# Interface edits in a nanobody against a Leyella lascolaii transposase

The starting design was a 124-residue nanobody modelled against a transposase from Leyella lascolaii. All structures and binding effects described here are computed predictions, not experimental findings.

Target sequence: MQDMFHDQYRVSSTRVDWTDYECGIYFITICTAGKEHCFGEVEDDIEPRMVLSELGKHLEECWYDMPLHFTFVEPGPFVVMPNHMHGVVIMNDDNTATHDFTTQQSNVFGPQSRNLASVVRGLKVGVTKYARRHGIPFAWQPRYFEHIVRNQKDLNRITLYIERNVTVWAMKGEEYEESWMENVVLR

Starting binder: QVQLQESGGGLVQPGGSLRLSCAASGRTYIFQTAGWFRQAPGKGREFVASINLFTGRTDYTDSVKGRFTISRDNAKNTMYLQMNNLKPEDTATYYCARSRSITLSSREDYYEHWGQGTQVTVSS

A model of the two together, with the target as the first chain:
Amino acid sequence: MQDMFHDQYRVSSTRVDWTDYECGIYFITICTAGKEHCFGEVEDDIEPRMVLSELGKHLEECWYDMPLHFTFVEPGPFVVMPNHMHGVVIMNDDNTATHDFTTQQSNVFGPQSRNLASVVRGLKVGVTKYARRHGIPFAWQPRYFEHIVRNQKDLNRITLYIERNVTVWAMKGEEYEESWMENVVLR
Amino acid sequence: QVQLQESGGGLVQPGGSLRLSCAASGRTYIFQTAGWFRQAPGKGREFVASINLFTGRTDYTDSVKGRFTISRDNAKNTMYLQMNNLKPEDTATYYCARSRSITLSSREDYYEHWGQGTQVTVSS
Repeated sequence: MQDMFHDQYRVSSTRVDWTDYECGIYFITICTAGKEHCFGEVEDDIEPRMVLSELGKHLEECWYDMPLHFTFVEPGPFVVMPNHMHGVVIMNDDNTATHDFTTQQSNVFGPQSRNLASVVRGLKVGVTKYARRHGIPFAWQPRYFEHIVRNQKDLNRITLYIERNVTVWAMKGEEYEESWMENVVLR
Repeated sequence: QVQLQESGGGLVQPGGSLRLSCAASGRTYIFQTAGWFRQAPGKGREFVASINLFTGRTDYTDSVKGRFTISRDNAKNTMYLQMNNLKPEDTATYYCARSRSITLSSREDYYEHWGQGTQVTVSS
């Protein structure tokens, strides 16, 4: 039985040189408390689009500013939805860091989950501080979803999921989008 | 900051072809969307084509489908617009644009970075 969504994007995607990303690639989802639409709304006037709130715009800024705070991080595919975000965090090998051989060896090939948790915490704090500063009611759901991106096929599926997120929300609603995410990452 | 530079514009007869290039310099990422817009004198800027730089998925305005092809060469940080079977109504200043978002969009306000434009004139 043919999976039309998977067939649509296998041929056209840019090939990633996985030797450049051996330290880890992570798909994350971070949700607002109570699924509140703090980041804006999806509108469908000419085409489905996400209309970002001021807080949503700030989340986007925090996302692209990650390398300023974490030099080993490259921001990958990303979307802001009304009550959550999806993103791919790319952890580069720390080969461009300082040459402190003794401390670097203990962390170079160790668990990247501690580094990811720090990155996610930084994103969460950046948005929370902005909300507080501007009198915007806001809280994150505790924790976050993470999935290790294992190979090119996985990355292609997740990237298409992110690219299509706004359209699918507009057509089929939030509840379908959540189920669709589980199917994409569980494959 | 990313900087965009168009090239390849010029004067061409109806039915002719041109290939526009958009070179990106500075900080660039392949997990983004790029597009071409055009503006004829006295008119607003209108969408022509967009491409997801990673997946290669594309979208086109109806009036150019089958005649124009958007493409990219990520190794060169360059996007292209191949324009075939050009018509007088294609005469415009063409702008390349780039969005941090990977979602394809025909909307001008999705794009944060713009080139300075290159003139395409289709005249007999």

Residues are numbered sequentially along each chain, not by an antibody scheme. In the binder's CDR1 loop, Y29 and F31 lay along the target's E74–P77 strand. In CDR2, F54 lay against target T14, V16, L155 and T159, while N52 and R57 engaged target E163. CDR3 reached target E47, R49, E60, Y64 and the surface between P77 and I162.

## Trial 1: I102F

Binder I102, in CDR3, touched target P77, I162 and E163. As a result of I102F, predicted affinity rose sharply, and the variant became the incumbent. F102 kept those partners and added target T159, suggesting that the larger ring better spanned the space between strand and helix. CDR2 lost backbone hydrogen bonds to target T14, but its T55 gained a bond to target E163.

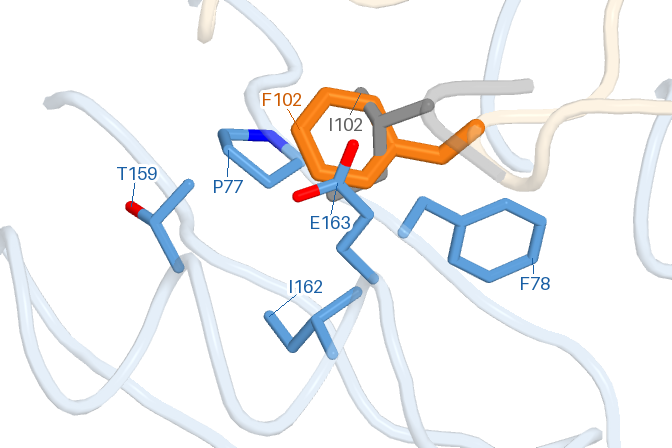
I102F is shown with the old side chain in gray, the new in orange, and target P77, T159, I162 and E163 in blue. Throughout, dashed lines are the polar contacts of just the one model drawn; some don't hold up in repeat predictions, and the text doesn't count them.

## Trial 2: Y29T+T55G

Binder Y29 rested on target Y64 and P75 and hydrogen-bonded to the P75 and G76 backbone; binder T55 bonded to target E163. With Y29T+T55G, the predicted result was a loss of binding, and the incumbent stayed. T29 only grazed target Y64, G55 made no stable contact, and a shift in pose cost binder F31 its packing. Either truncation could have been responsible.

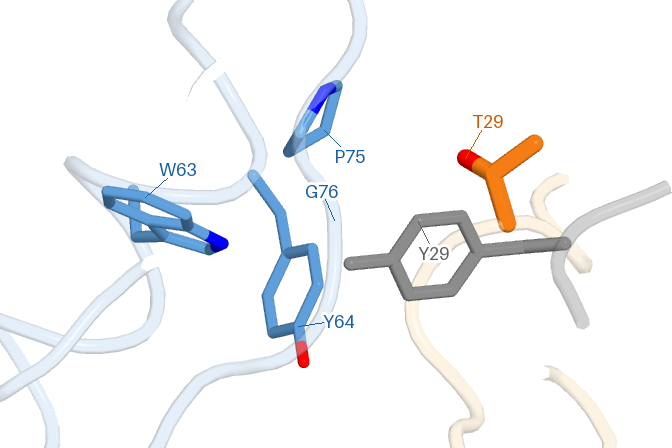
Y29T is shown beside target W63, Y64, P75 and G76.

## Trial 3: F31Y+F102V

Binder F31 lay against target G76, P77 and I90, sharing the proline with binder F102. The F31Y+F102V variant's modelled grip was far looser, and it was dropped. No reliable pose emerged, so contacts could not distinguish the added hydroxyl's effect from that of the lost ring.

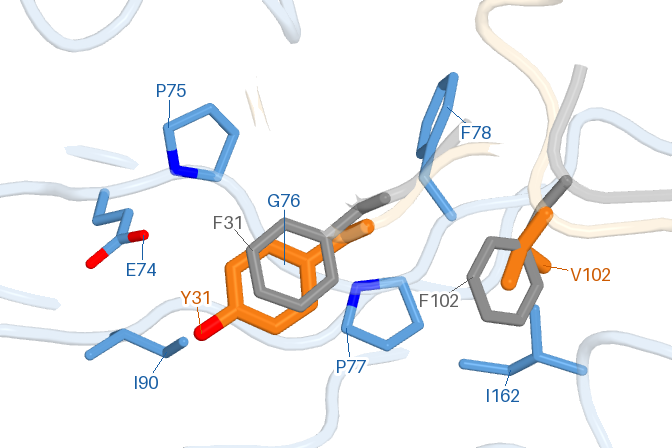
F31Y+F102V is shown with target G76, P77, I90 and I162.

## Trial 4: Y29N+N52D

Binder Y29 bridged target Y64 and P75, and binder N52 hydrogen-bonded to target E163. The computed verdict on Y29N+N52D was greatly reduced binding, and neither edit was kept. The variant could not be placed with confidence. Loss of the aromatic ring and repulsion between D52 and target E163 were both plausible causes.

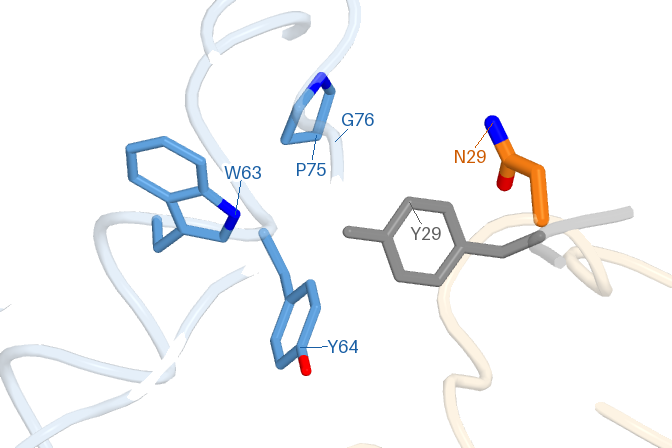
Y29N, overlaid on the incumbent's pose, is shown with target Y64, P75 and G76.

## Trial 5: R100M

Binder R100, in CDR3, packed against target E60 and Y64 and formed a salt bridge with that glutamate. R100M lowered predicted affinity and was discarded. Methionine preserved the packing and a backbone hydrogen bond to target Y64, leaving the missing salt bridge as the likely cost in this setting.

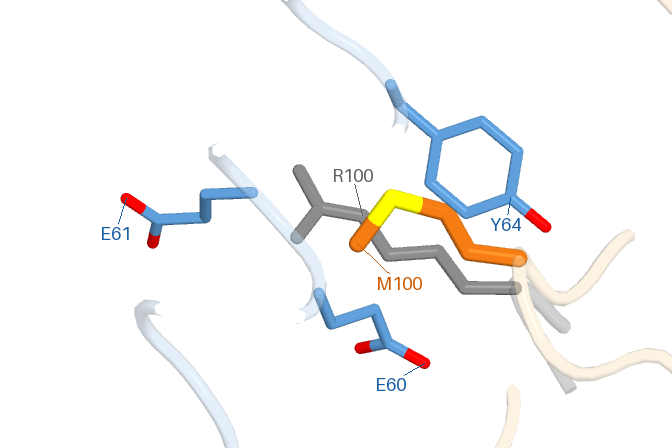
R100M is shown with target E60, E61 and Y64.

## Trial 6: F54V

Binder F54 touched target T14, P77 and T159. When the binder took on F54V, the result was a large predicted loss of binding, so phenylalanine stayed. V54 met target Y9 instead, the pose moved, and binder Y29 lost its bonds to the target backbone. Valine was probably too short to occupy the ring's site.

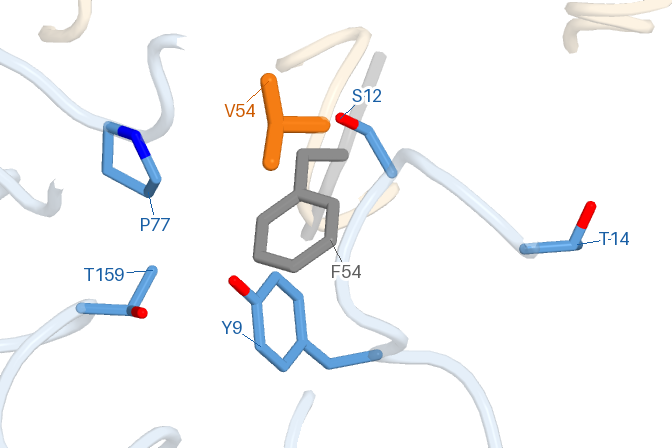
F54V is shown with target Y9, T14, P77 and T159.

## Trial 7: F102V

Binder F102 spanned target P77, T159, I162 and E163. The F102V variant's predicted grip was much looser, and the incumbent stood. Valine reached only target P77 and E163, consistent with an underfilled site. This edit was therefore costly even without F31Y.

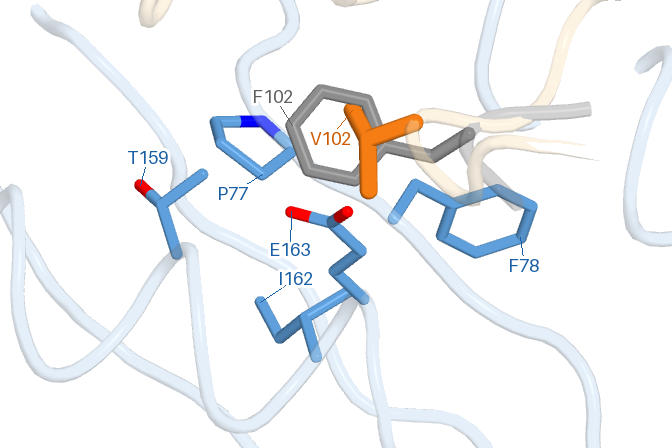
F102V is shown with target P77, T159, I162 and E163.

## Trial 8: L104H

Binder L104, in CDR3, only brushed target E47. The verdict on L104H was reduced predicted binding, and it was not retained. Histidine found no lasting partner, and binder R107 lost its packing against target E47. These small changes did not clearly explain the result.

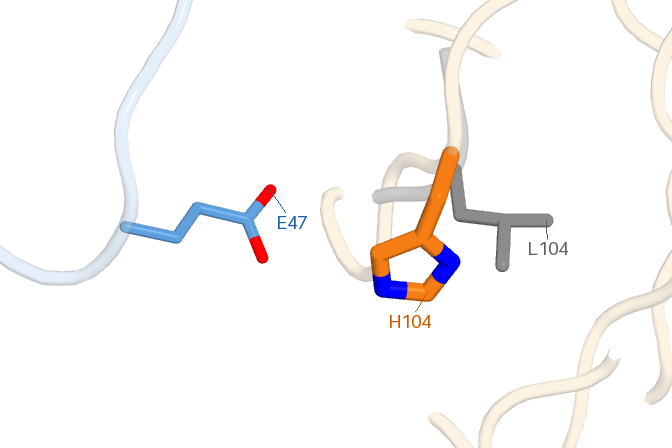
L104H is shown near target E47.

## Trial 9: R57K

Binder R57 both packed against target E163 and formed a salt bridge with it. As a result of R57K, computed affinity fell steeply, and arginine was retained. Lysine kept the salt bridge but not the packing, and in the shifted pose binder Y29 lost target Y64 and its bonds to the strand. Charge alone apparently could not replace arginine's broad guanidinium group.

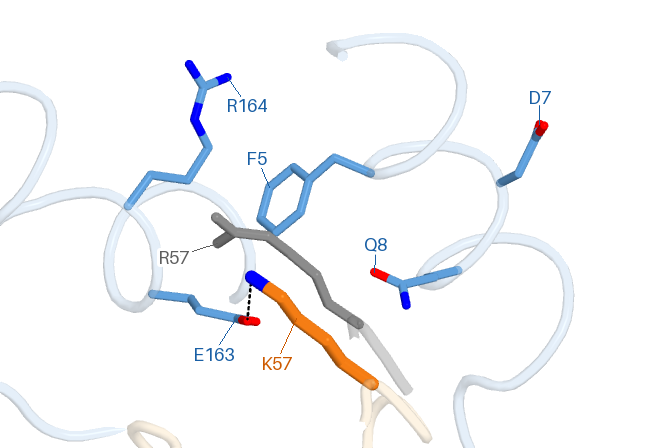
R57K is shown with target D7, Q8, E163 and R164.

## Trial 10: Q32E+F102Y

Binder Q32, in CDR1, had marginal contact with target Y64, while binder F102 sat between target P77 and I162. Adopting Q32E+F102Y brought a large loss of modelled binding, and the pair was rejected. E32 had no stable contact. Y102 kept the ring's partners, but binder N52 and T55 lost their hydrogen bonds to target E163. The effects of the new charge and the hydroxyl were not separated.

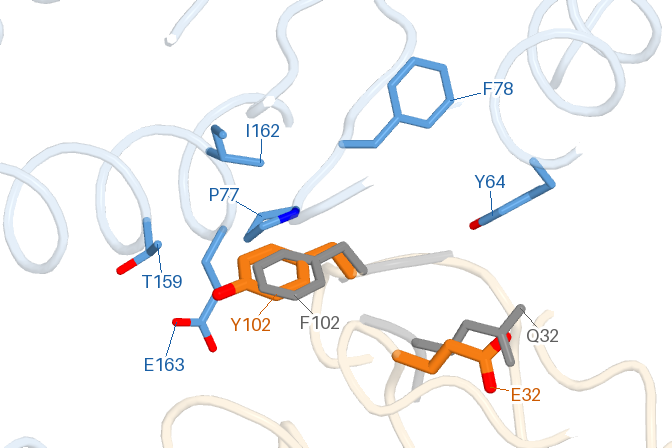
Q32E+F102Y is shown with target Y64, P77, T159, I162 and E163.

## Trial 11: F54Y+R100I

Binder F54 contacted target T14, P77 and T159, and binder R100 engaged target E60 and Y64. The F54Y+R100I variant's predicted grip was tighter, and it became the incumbent. Y54 touched only target T159, while I100 kept the packing but lost the salt bridge and backbone hydrogen bond. The pose shifted, bringing binder R27 in CDR1 against target Y64 and L68. That new contact may have outweighed the losses, although neither edit could be credited alone.

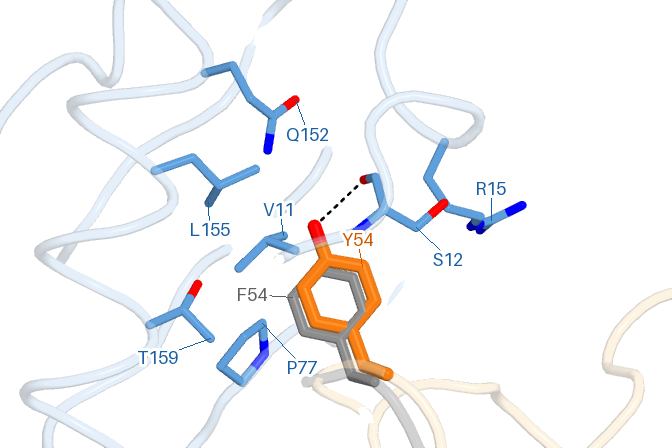
F54Y is shown with target P77, Q152, L155 and T159.

## Trial 12: F102I

Binder F102 still contacted target P77, T159, I162 and E163. The computed verdict on the reversion F102I was reduced binding, and the incumbent remained. Isoleucine retained only target E163. Binder Y54 gained hydrogen bonds to target Q152 and N156 in an altered pose, but these apparently did not repay the lost packing.

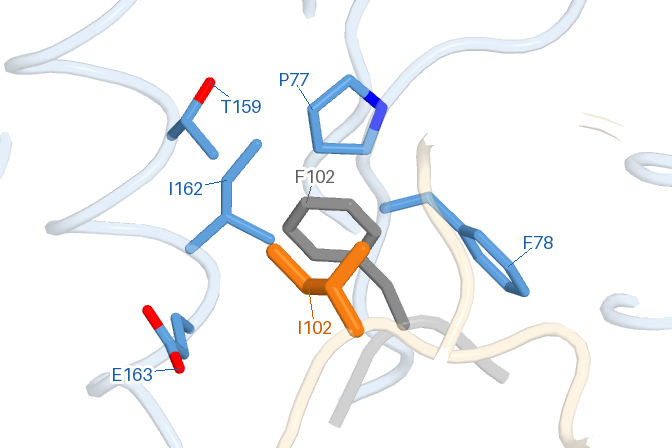
F102I is shown with target P77, T159, I162 and E163.

## Trial 13: Y29K

Binder Y29 now lay against target Y64, P67 and P75. Y29K decreased predicted affinity greatly and was dropped. No dependable pose was obtained, but a flexible, charged side chain would plausibly suit this patch of tyrosine and prolines less well than a flat ring.

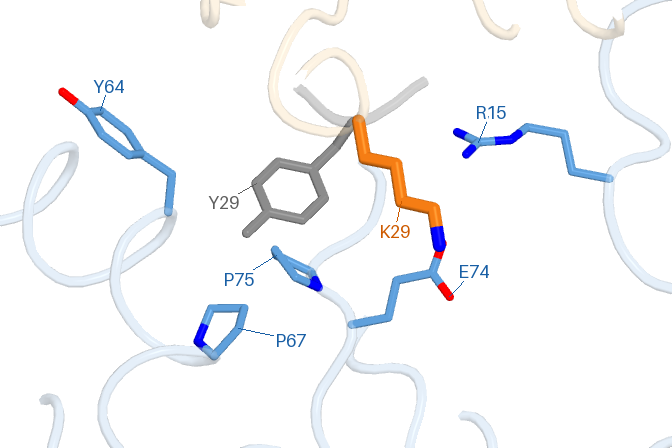
Y29K is shown with target Y64, P67, E74 and P75.

## Trial 14: F102Y

Binder F102 packed between target P77 and the helix bearing T159, I162 and E163. With F102Y alone, the predicted result was a large loss of binding, and phenylalanine stayed. Tyrosine hydrogen-bonded to target E163 but lost I162, and binder N52 and T55 lost their bonds to that glutamate as the pose moved. Those bonds had also broken in trial 10, suggesting that the hydroxyl disturbed this polar network.

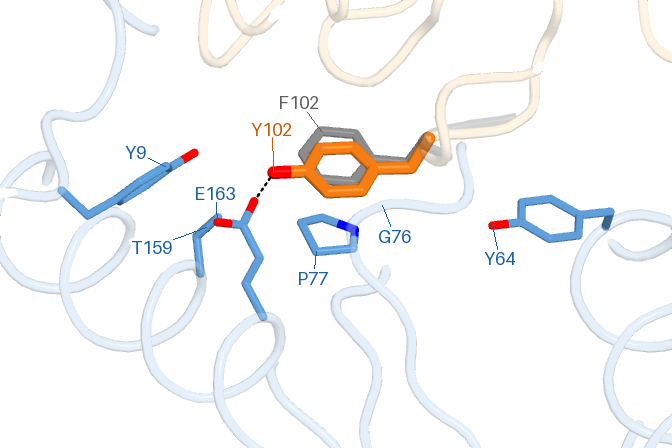
F102Y is shown with target P77, T159 and E163, with the old binder overlaid on the new pose.

## Trial 15: Y110R

Binder Y110, in CDR3, had no persistent target contact in the incumbent. The Y110R variant's modelled grip was tighter, and the edit was carried forward. The pose adjusted and R110 formed a salt bridge with target E60, probably helping by restoring the charge partner that R100I had removed.

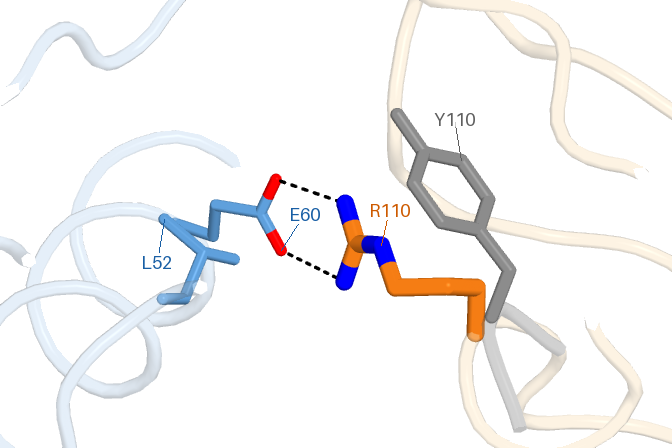
Y110R is shown with target L52 and E60.

## Trial 16: F31M+F102L

Binder F31 touched target T14, G76, P77 and I90, and binder F102 linked target P77 to the neighbouring helix. The verdict on F31M+F102L was greatly reduced predicted binding, and the incumbent stood. No trustworthy pose resulted. Both replacements were hydrophobic, so ring shape or size probably mattered at one or both positions.

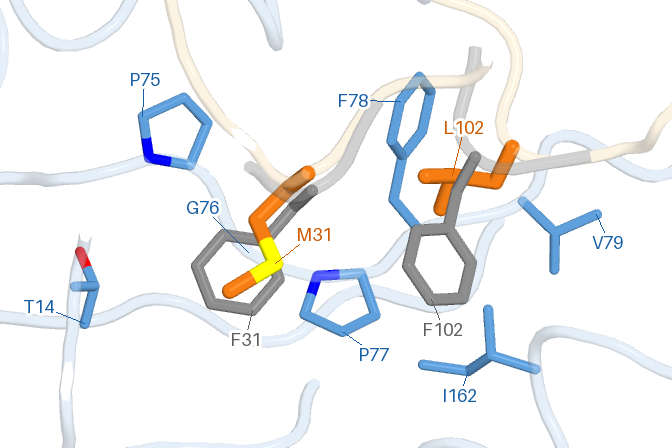
F31M+F102L, overlaid on the incumbent's pose, is shown with target T14, G76, P77 and I162.

## Final design: F54Y+R100I+I102F+Y110R

The best design came from trial 15. It was predicted to bind far better than the start, with a confidently modelled interface.

Final binder: QVQLQESGGGLVQPGGSLRLSCAASGRTYIFQTAGWFRQAPGKGREFVASINLYTGRTDYTDSVKGRFTISRDNAKNTMYLQMNNLKPEDTATYYCARSISFTLSSREDRYEHWGQGTQVTVSS

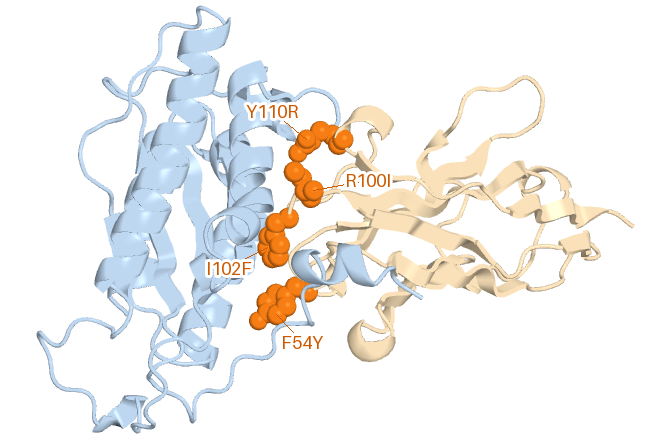
The final complex is shown with the target pale blue, the binder pale orange, and side chains that differ from the start as orange spheres.

The predictions favored aromatic packing around the target's P75–P77 strand. Binder position 102 preferred phenylalanine, which reached from target P77 to T159 and I162, over isoleucine, valine or tyrosine. Binder Y29 and F31 covered the adjoining surface, although F31 was only edited in pairs. Binder position 54 accommodated either phenylalanine or, alongside R100I, tyrosine.

Around this core, the predictions favored binder T55 and R57 against target E163, binder R27 against target Y64, and an arginine paired with target E60, finally supplied from position 110. They disfavored replacing the interface rings with nonaromatic side chains, adding a hydroxyl at 102, and introducing lysine at 57 or histidine at 104.